# A Minibinder for an ArnR1-like Winged Helix-Turn-Helix Domain

A tyrosine, part aromatic ring and part hydrogen-bonding hydroxyl, marks the largely helical site studied here. It belongs to the target, an ArnR1-like winged helix-turn-helix domain-containing protein, which is paired with a 72-residue minibinder.

Target sequence: MVLNSSQKLIVYALSEFYNSLNQPLTEKPVHVRTSKITFIELLETAMIISAHKRALYKNIEFLEQQKYITYRNHMIAFTAKGLKELAKINKEIECYHALKQYFQTIEKPKRKLQTVMRE

Starting binder: QSDFDTSNPKAYMKAILRIRAAALRFRISRLEELLERAEKSGDSDLAREIRKAIRTLRGKVESIERLLKKLN

Computed backbone of the complex, before any changes:
Amino acid sequence: MVLNSSQKLIVYALSEFYNSLNQPLTEKPVHVRTSKITFIELLETAMIISAHKRALYKNIEFLEQQKYITYRNHMIAFTAKGLKELAKINKEIECYHALKQYFQTIEKPKRKLQTVMRE
Amino acid sequence: QSDFDTSNPKAYMKAILRIRAAALRFRISRLEELLERAEKSGDSDLAREIRKAIRTLRGKVESIERLLKKLN
């Protein structure tokens, strides 16, 4: 089965928020990973996907039904299938040269060396 | 081979950048909570390290916001 663009963006976003929650802190996070409601509010705040919460809930439910994500103690977690799909999505993003160019330009522009002298 | 690179690449690029900025802002918010606790406990070394991390992340958010403006 092939995910549509909105579903892929949701998988990617969950990965990015998951990494933000699980980057080292000196203490445990205050919230367990993230609830469905909290994740939807984050997506709406970022204006990434349609403002209609119902559409977001339906896409998240579809991802669960197809076993890309699961709930453990009210937290969203990736399944092995979800992690495999995330890896495909990350490769697709890397092949999107315009994005890589913009990030490389922001971080450190390369300077061309002077041409070789000739005699 | 993928819907990912589809008919609206500018909108798609904006969505990815917005997701990254939102994740960074969420991380900053968590660090600000930790900073407040470090300041109340008097842990100056920890507070300094947290402030440094926040500045670094804010710089990354600003870079993304500048790129989003160029895409408008």
């Amino acid at each position: 089965m092939v995910l549509n663009s909105s579903q892929k963006l949701i998988v990617y976003a969950l990965s990015e928020f998951y990494n933000s929650l699980n980057q080292p802190l000196t203490e445990k996070p205050v919230h367990v990973r993230t609830s469905k409601i909290t994740f939807i509010e984050l997506l709406e705040t970022a204006m990434i996907i349609s403002a209609h919460k119902r559409a977001l809930y339906k896409n998240i439910e579809f991802l669960e039904q197809q076993k890309y994500i699961t709930y453990r103690n009210h937290m969203i977690a990736f399944t092995a299938k979800g992690l495999k799909e995330l890896a495909k999505i990350n490769k697709e993003i890397e092949c999107y040269h315009a994005l890589k160019q913009y990030f490389q330009t922001i971080e450190k522009p390369k300077r061309k060396l002077q041409t070789v002298m000739r005699e | 081979q993928s819907d990912f690179d589809t008919s609206n690449p500018k909108a798609y690029m904006k969505a990815i950048l917005r997701i990254r900025a939102a994740a960074l802002r969420f991380r900053i918010s968590r660090l600000e909570e930790l900073l407040e606790r470090a300041e109340k406990s008097g842990d100056s070394d920890l507070a300094r390290e947290i402030r440094k991390a926040i500045r670094t992340l804010r710089g990354k958010v600003e870079s993304i916001e500048r790129l989003l403006k160029k895409l408008n």

The tyrosine is the target's Tyr12. Each step makes one replacement in the binder, starting from the running best. All structures and outcomes are computed predictions, not laboratory measurements.

## Around the target's Tyr12

Ser63Asn alters a serine in the binder's second helix that rests against the target's Ile106. The binder bearing it is predicted to stick as well as the running best, so serine stays. Asparagine finds no steady partner, suggesting that the original contact contributes little.

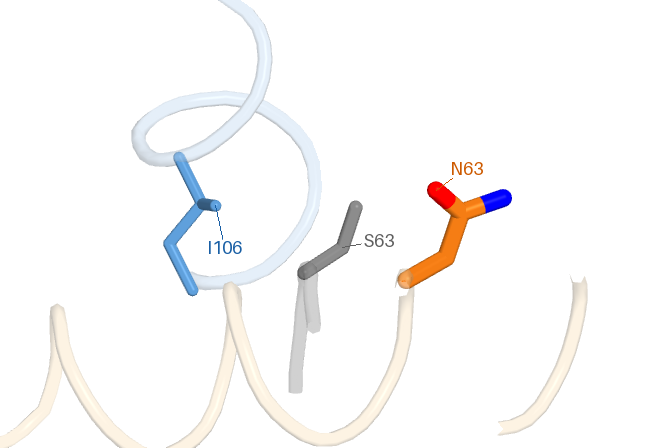
Ser63Asn beside the target's Ile106, with the old side chain gray, the new one orange and target residues blue. In every panel, a dashed line is a polar contact in that particular model; the text follows the consensus of the predictions, so the two can differ.

Ile19Ala shortens a first-helix side chain nestled among the target's Leu9, Tyr12, Ala13, Glu16 and Ile48. This is predicted to hurt binding and is dropped. The model no longer places the binder with confidence, probably because a methyl group cannot fill this mostly nonpolar hollow.

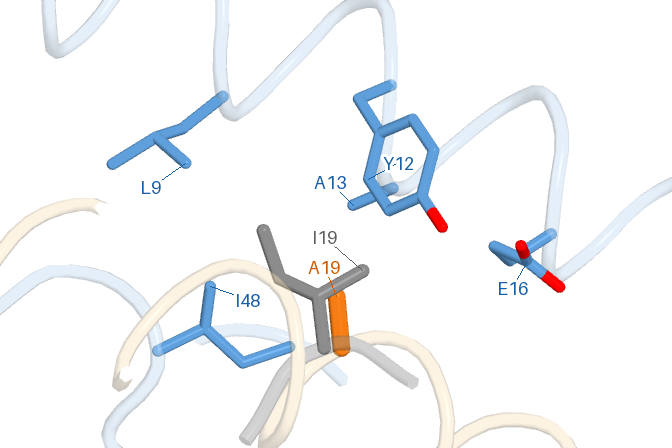
Ile19Ala with the target's Leu9, Tyr12, Ala13, Glu16 and Ile48.

Ser2Asp adds a charge to the binder's N-terminal loop, where serine has no stable target contact. Put simply, the binder is expected to stick just as before, and serine remains. Aspartate is also unpartnered. The pose shifts, bringing binder Met13 against target Tyr96 while binder Arg27 loses its hydrogen bond to the side chain of target Gln23.

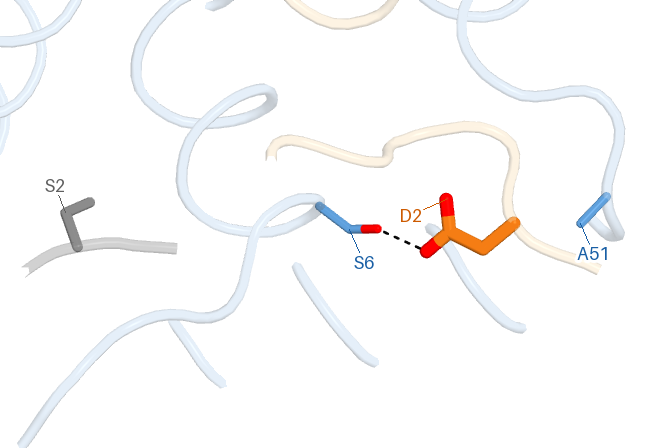
Ser2Asp near the target's Ser6 and Ala51, with the old binder laid onto the new pose.

Arg20Asn replaces a first-helix arginine that hydrogen-bonds to the target's Tyr12 and lies against its Phe103. Predicted binding is enhanced, and this mutant becomes the running best. Asparagine keeps the hydrogen bond but leaves Phe103. In a shifted pose, binder Leu67 moves from target Tyr102 to Phe103, binder Leu34 meets target Leu25, and binder Ile16 leaves target Leu99. A short, neutral amide may satisfy the tyrosine while letting the helices settle more comfortably.

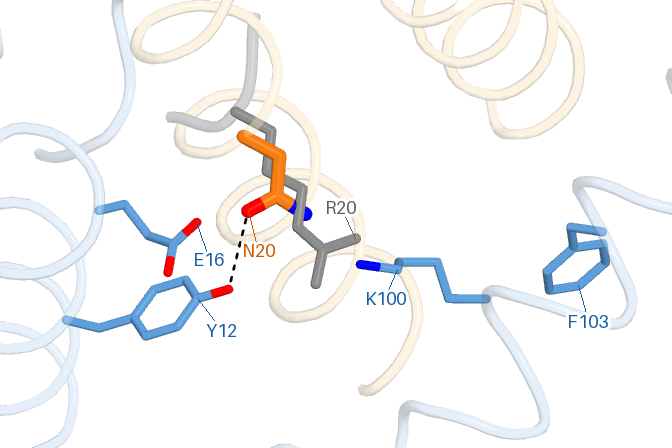
Arg20Asn with the target's Tyr12, Glu16, Lys100 and Phe103.

## The N-terminal loop and the target's Ser20 region

Asp3Glu lengthens a binder loop residue that has no steady target contact in the running best. The computed binding outcome is a gain, and the replacement is carried forward. Glutamate lies against the target's Met47 and Leu56 and hydrogen-bonds to its Asn59. The extra methylene plausibly supplies the necessary reach, although the pose also shifts, separating binder Leu34 from target Leu25 and breaking binder Arg27's hydrogen bond to the target's Gln23 backbone.

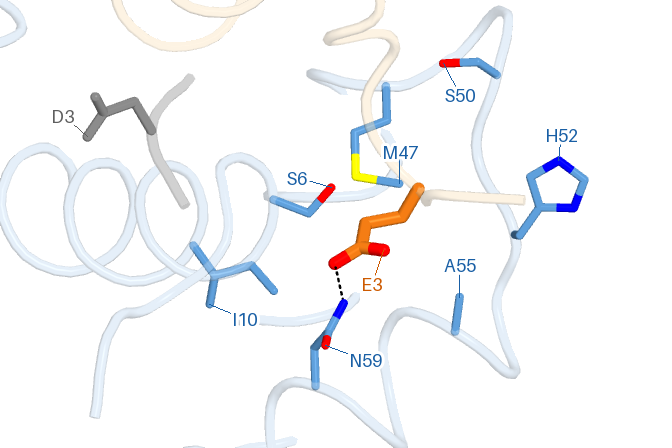
Asp3Glu near the target's Ser6, Ile10, Met47, Ser50, His52, Ala55 and Asn59, with the old binder laid onto the new pose.

Arg27Val replaces a first-helix arginine lying along the target's Ser20 and Gln23. It appears severely detrimental to predicted binding and is discarded. No reliable placement of the binder emerges. Valine presumably lacks the length and polar tip that suit this helix-to-loop junction, and its β-branched shape is less favorable in a helix.

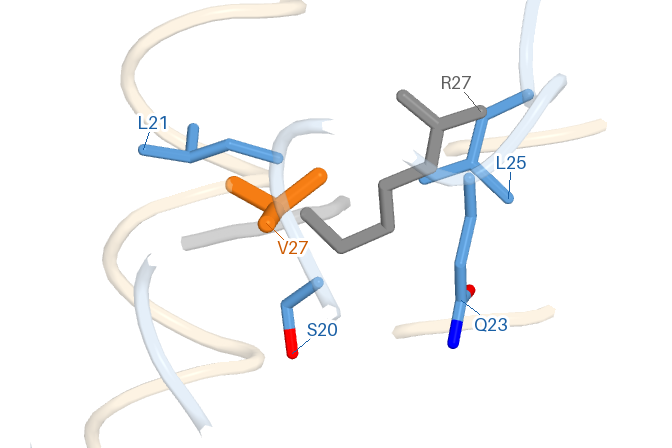
Arg27Val with the target's Ser20, Leu21, Gln23 and Leu25.

Leu24Trp enlarges a first-helix residue that only grazes the target's Ser20. This binder is predicted to hold on as well as the running best, which is unchanged. Tryptophan also just brushes Ser20, so its added bulk seems to go unused.

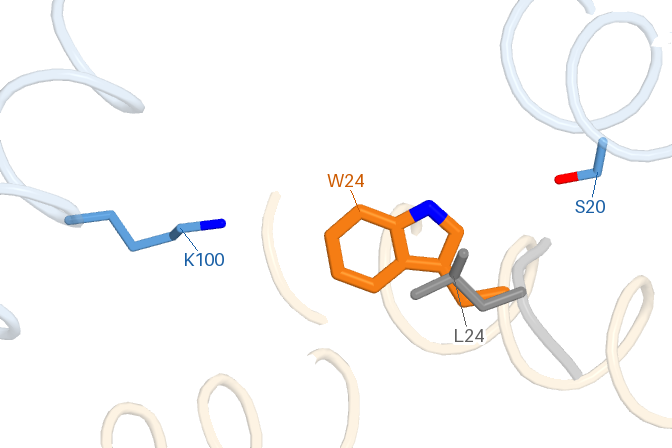
Leu24Trp with the target's Ser20 and Lys100.

Consider Phe26Leu, where the binder's first-helix ring leans on the target's Leu21. It is predicted to help binding and joins the running best. Leucine fits against the target's Phe17, Ser20, Leu21 and Leu42. Binder Arg27 regains its hydrogen bond to the Gln23 backbone, and binder Ile50 reaches target Leu25. A compact aliphatic group apparently enters this hydrophobic patch better than a broad, rigid ring.

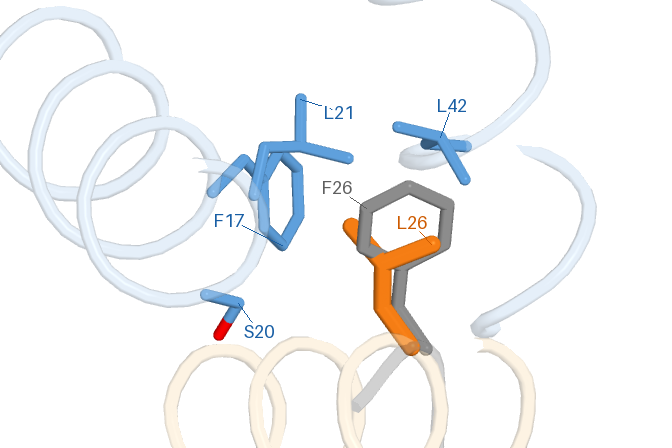
Phe26Leu with the target's Phe17, Ser20, Leu21 and Leu42.

## Along the two binder helices

Lys70Glu reverses the charge of a second-helix residue with no lasting target contact. In short, predicted binding is about the same, and lysine stays. Glutamate sits near the target's like-charged Glu107, but solvent may screen the repulsion.

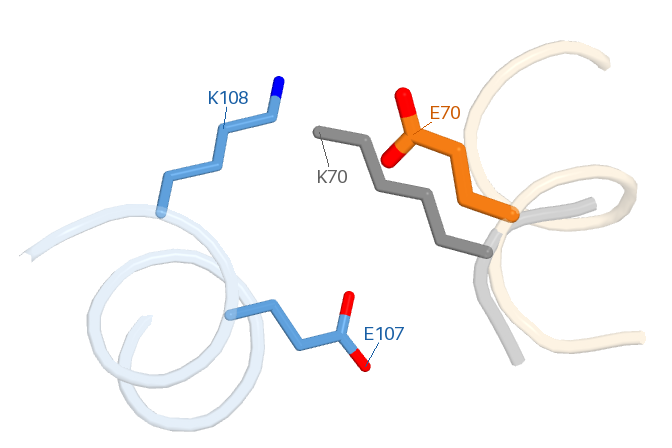
Lys70Glu with the target's Glu107 and Lys108.

Arg30Val alters a first-helix residue that skims the target's Leu21. Modelled binding is preserved, and the mutant is set aside. Valine makes similarly faint contact, while binder Ile16 loses touch with target Tyr12. Unlike Arg27, this arginine seems to have little to do at the interface.

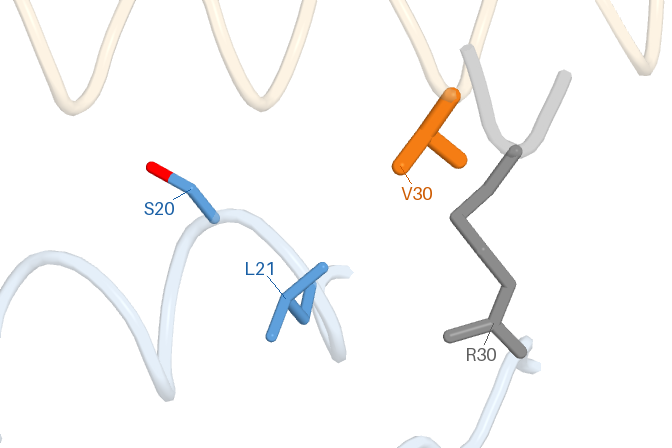
Arg30Val with the target's Ser20 and Leu21.

Thr56Ala trims a second-helix residue with no steady hold on the target. Against the running best, the predicted outcome is a wash, so threonine remains. Alanine makes no contact either, as expected away from the interface.

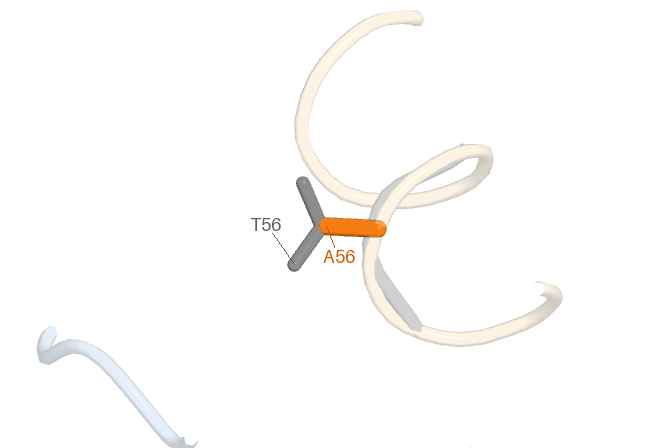
Thr56Ala, with the old binder laid onto the new pose and no target residue close enough to draw.

Leu34Arg charges a first-helix position that now has no stable target partner. It appears inconsequential for predicted binding and is not kept. Arginine is likewise unengaged. Elsewhere, binder Asn20 gains a hydrogen bond to target Glu16 and binder Met13 leaves target Lys100, with no evident net effect.

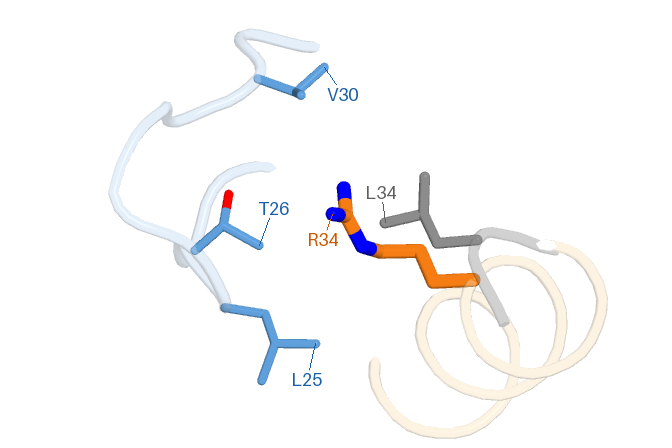
Leu34Arg with the target's Leu25, Thr26 and Val30.

Met13Ala cuts back a first-helix side chain lodged against the target's Tyr96, Leu99, Lys100 and Phe103. The resulting binder is predicted to stick worse than the running best, so methionine stays. Alanine holds none of these contacts. The pose shifts, and binder Tyr12, Ile50 and Leu67 part from target Ser5, Leu25 and Lys100, respectively. Methionine's long, pliable nonpolar chain probably anchors the binder on this aromatic-rich surface.

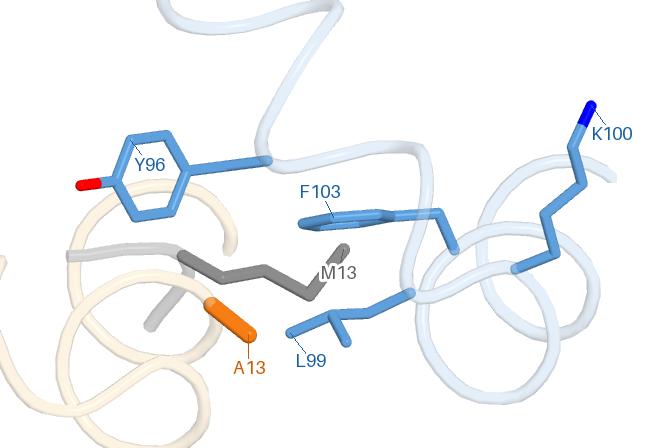
Met13Ala with the target's Tyr96, Leu99, Lys100 and Phe103.

## Nonpolar contacts across the site

Ile50Arg changes a second-helix residue that touches the target's Leu25. It is not expected to change binding, and isoleucine is retained. Arginine gives up that contact, while binder Asn20 again picks up a hydrogen bond to target Glu16. Either these changes offset each other or both are minor.

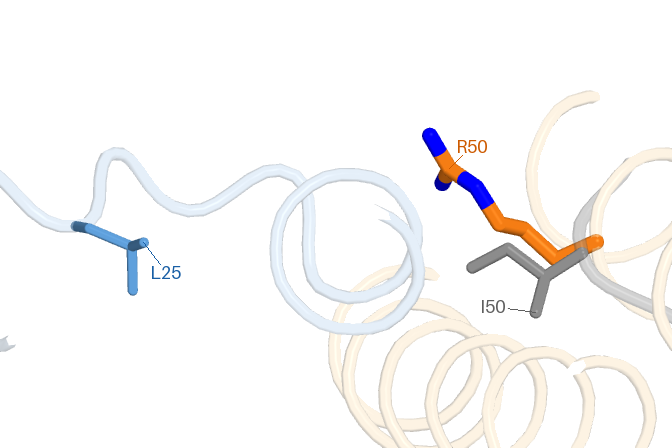
Ile50Arg beside the target's Leu25.

Leu26Lys returns to the binder leucine seated against the target's Phe17, Ser20, Leu21 and Leu42. Put simply, the binder is predicted to stick less tightly, and leucine stays. Lysine still touches Leu21 and Leu42 but loses Phe17 and Ser20. Its slender chain likely fills the patch poorly, and its charge is costly to shield from water. Together with the phenylalanine result, this suggests that both shape and hydrophobicity matter here.

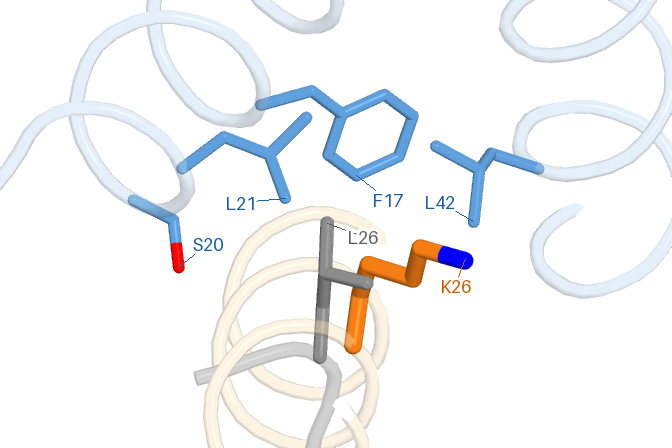
Leu26Lys with the target's Phe17, Ser20, Leu21 and Leu42.

Phe4Glu removes a ring in the binder's loop that rests on the target's Ser6, Leu9 and Ile10. Computed binding is preserved, and the running best stands. Glutamate makes no steady contact, the pose shifts, and binder Ile50 leaves target Leu25. The contacts do not explain why these losses are tolerated.

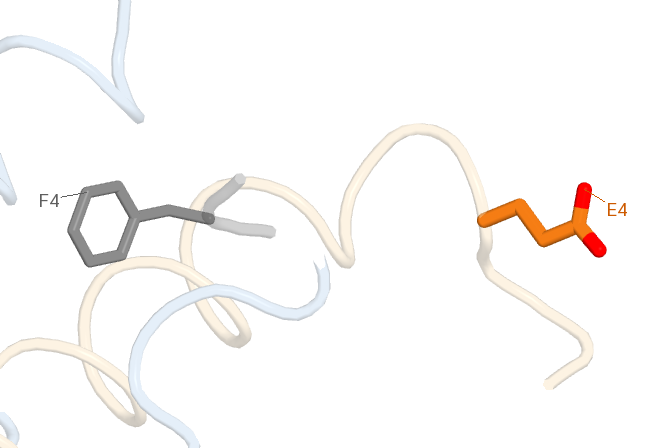
Phe4Glu, with the old binder laid onto the new pose and no target residue close enough to draw.

Leu31Ile rearranges the branching of a first-helix side chain that lies on the target's Leu25. The predicted result is a wash, and leucine is kept. Isoleucine loses that contact. Meanwhile, binder Glu3 forms a backbone-to-backbone hydrogen bond with target Ser50, and binder Lys70 forms a salt bridge with target Glu107, perhaps compensating.

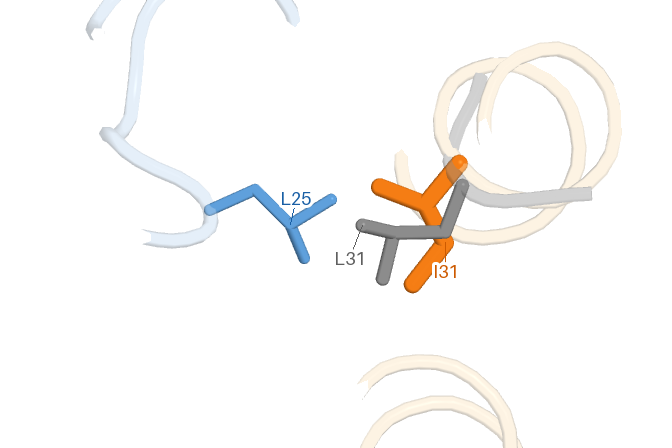
Leu31Ile beside the target's Leu25.

## What the target wants

The best design overall carries Asp3Glu/Arg20Asn/Phe26Leu. It is predicted to bind far better than the starting binder, with a confidently modelled interface.

Final binder: QSEFDTSNPKAYMKAILRINAAALRLRISRLEELLERAEKSGDSDLAREIRKAIRTLRGKVESIERLLKKLN

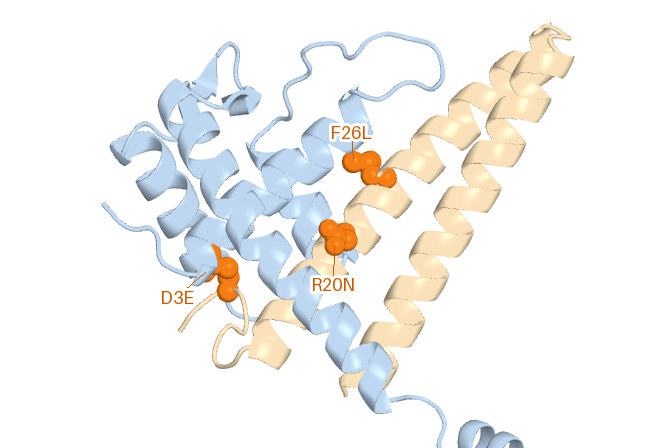
The final complex, with the target pale blue, the binder pale orange and side chains that differ from the start as orange spheres.

The predictions favor a binder whose first helix carries the interface through well-fitted nonpolar side chains. Met13 covers the target's Tyr96, Leu99, Lys100 and Phe103; Ile19 fills the hollow beside its Tyr12; and Leu26 fits the patch formed by its Phe17, Leu21 and Leu42.

Polar groups are favored at the right length: a short amide at binder position 20 for the target's Tyr12, glutamate at position 3 to reach its Asn59, and arginine at position 27, which in the final model hydrogen-bonds to the backbone of its Ser20 and Gln23.

The replacements tried at binder positions 2, 4, 24, 30, 31, 34, 50, 56, 63 and 70 make little predicted difference. What the predictions advise against is shrinking position 13 or 19 to alanine, placing a phenyl ring or a lysine at 26 and, most strongly, trading the long polar side chain at 27 for valine.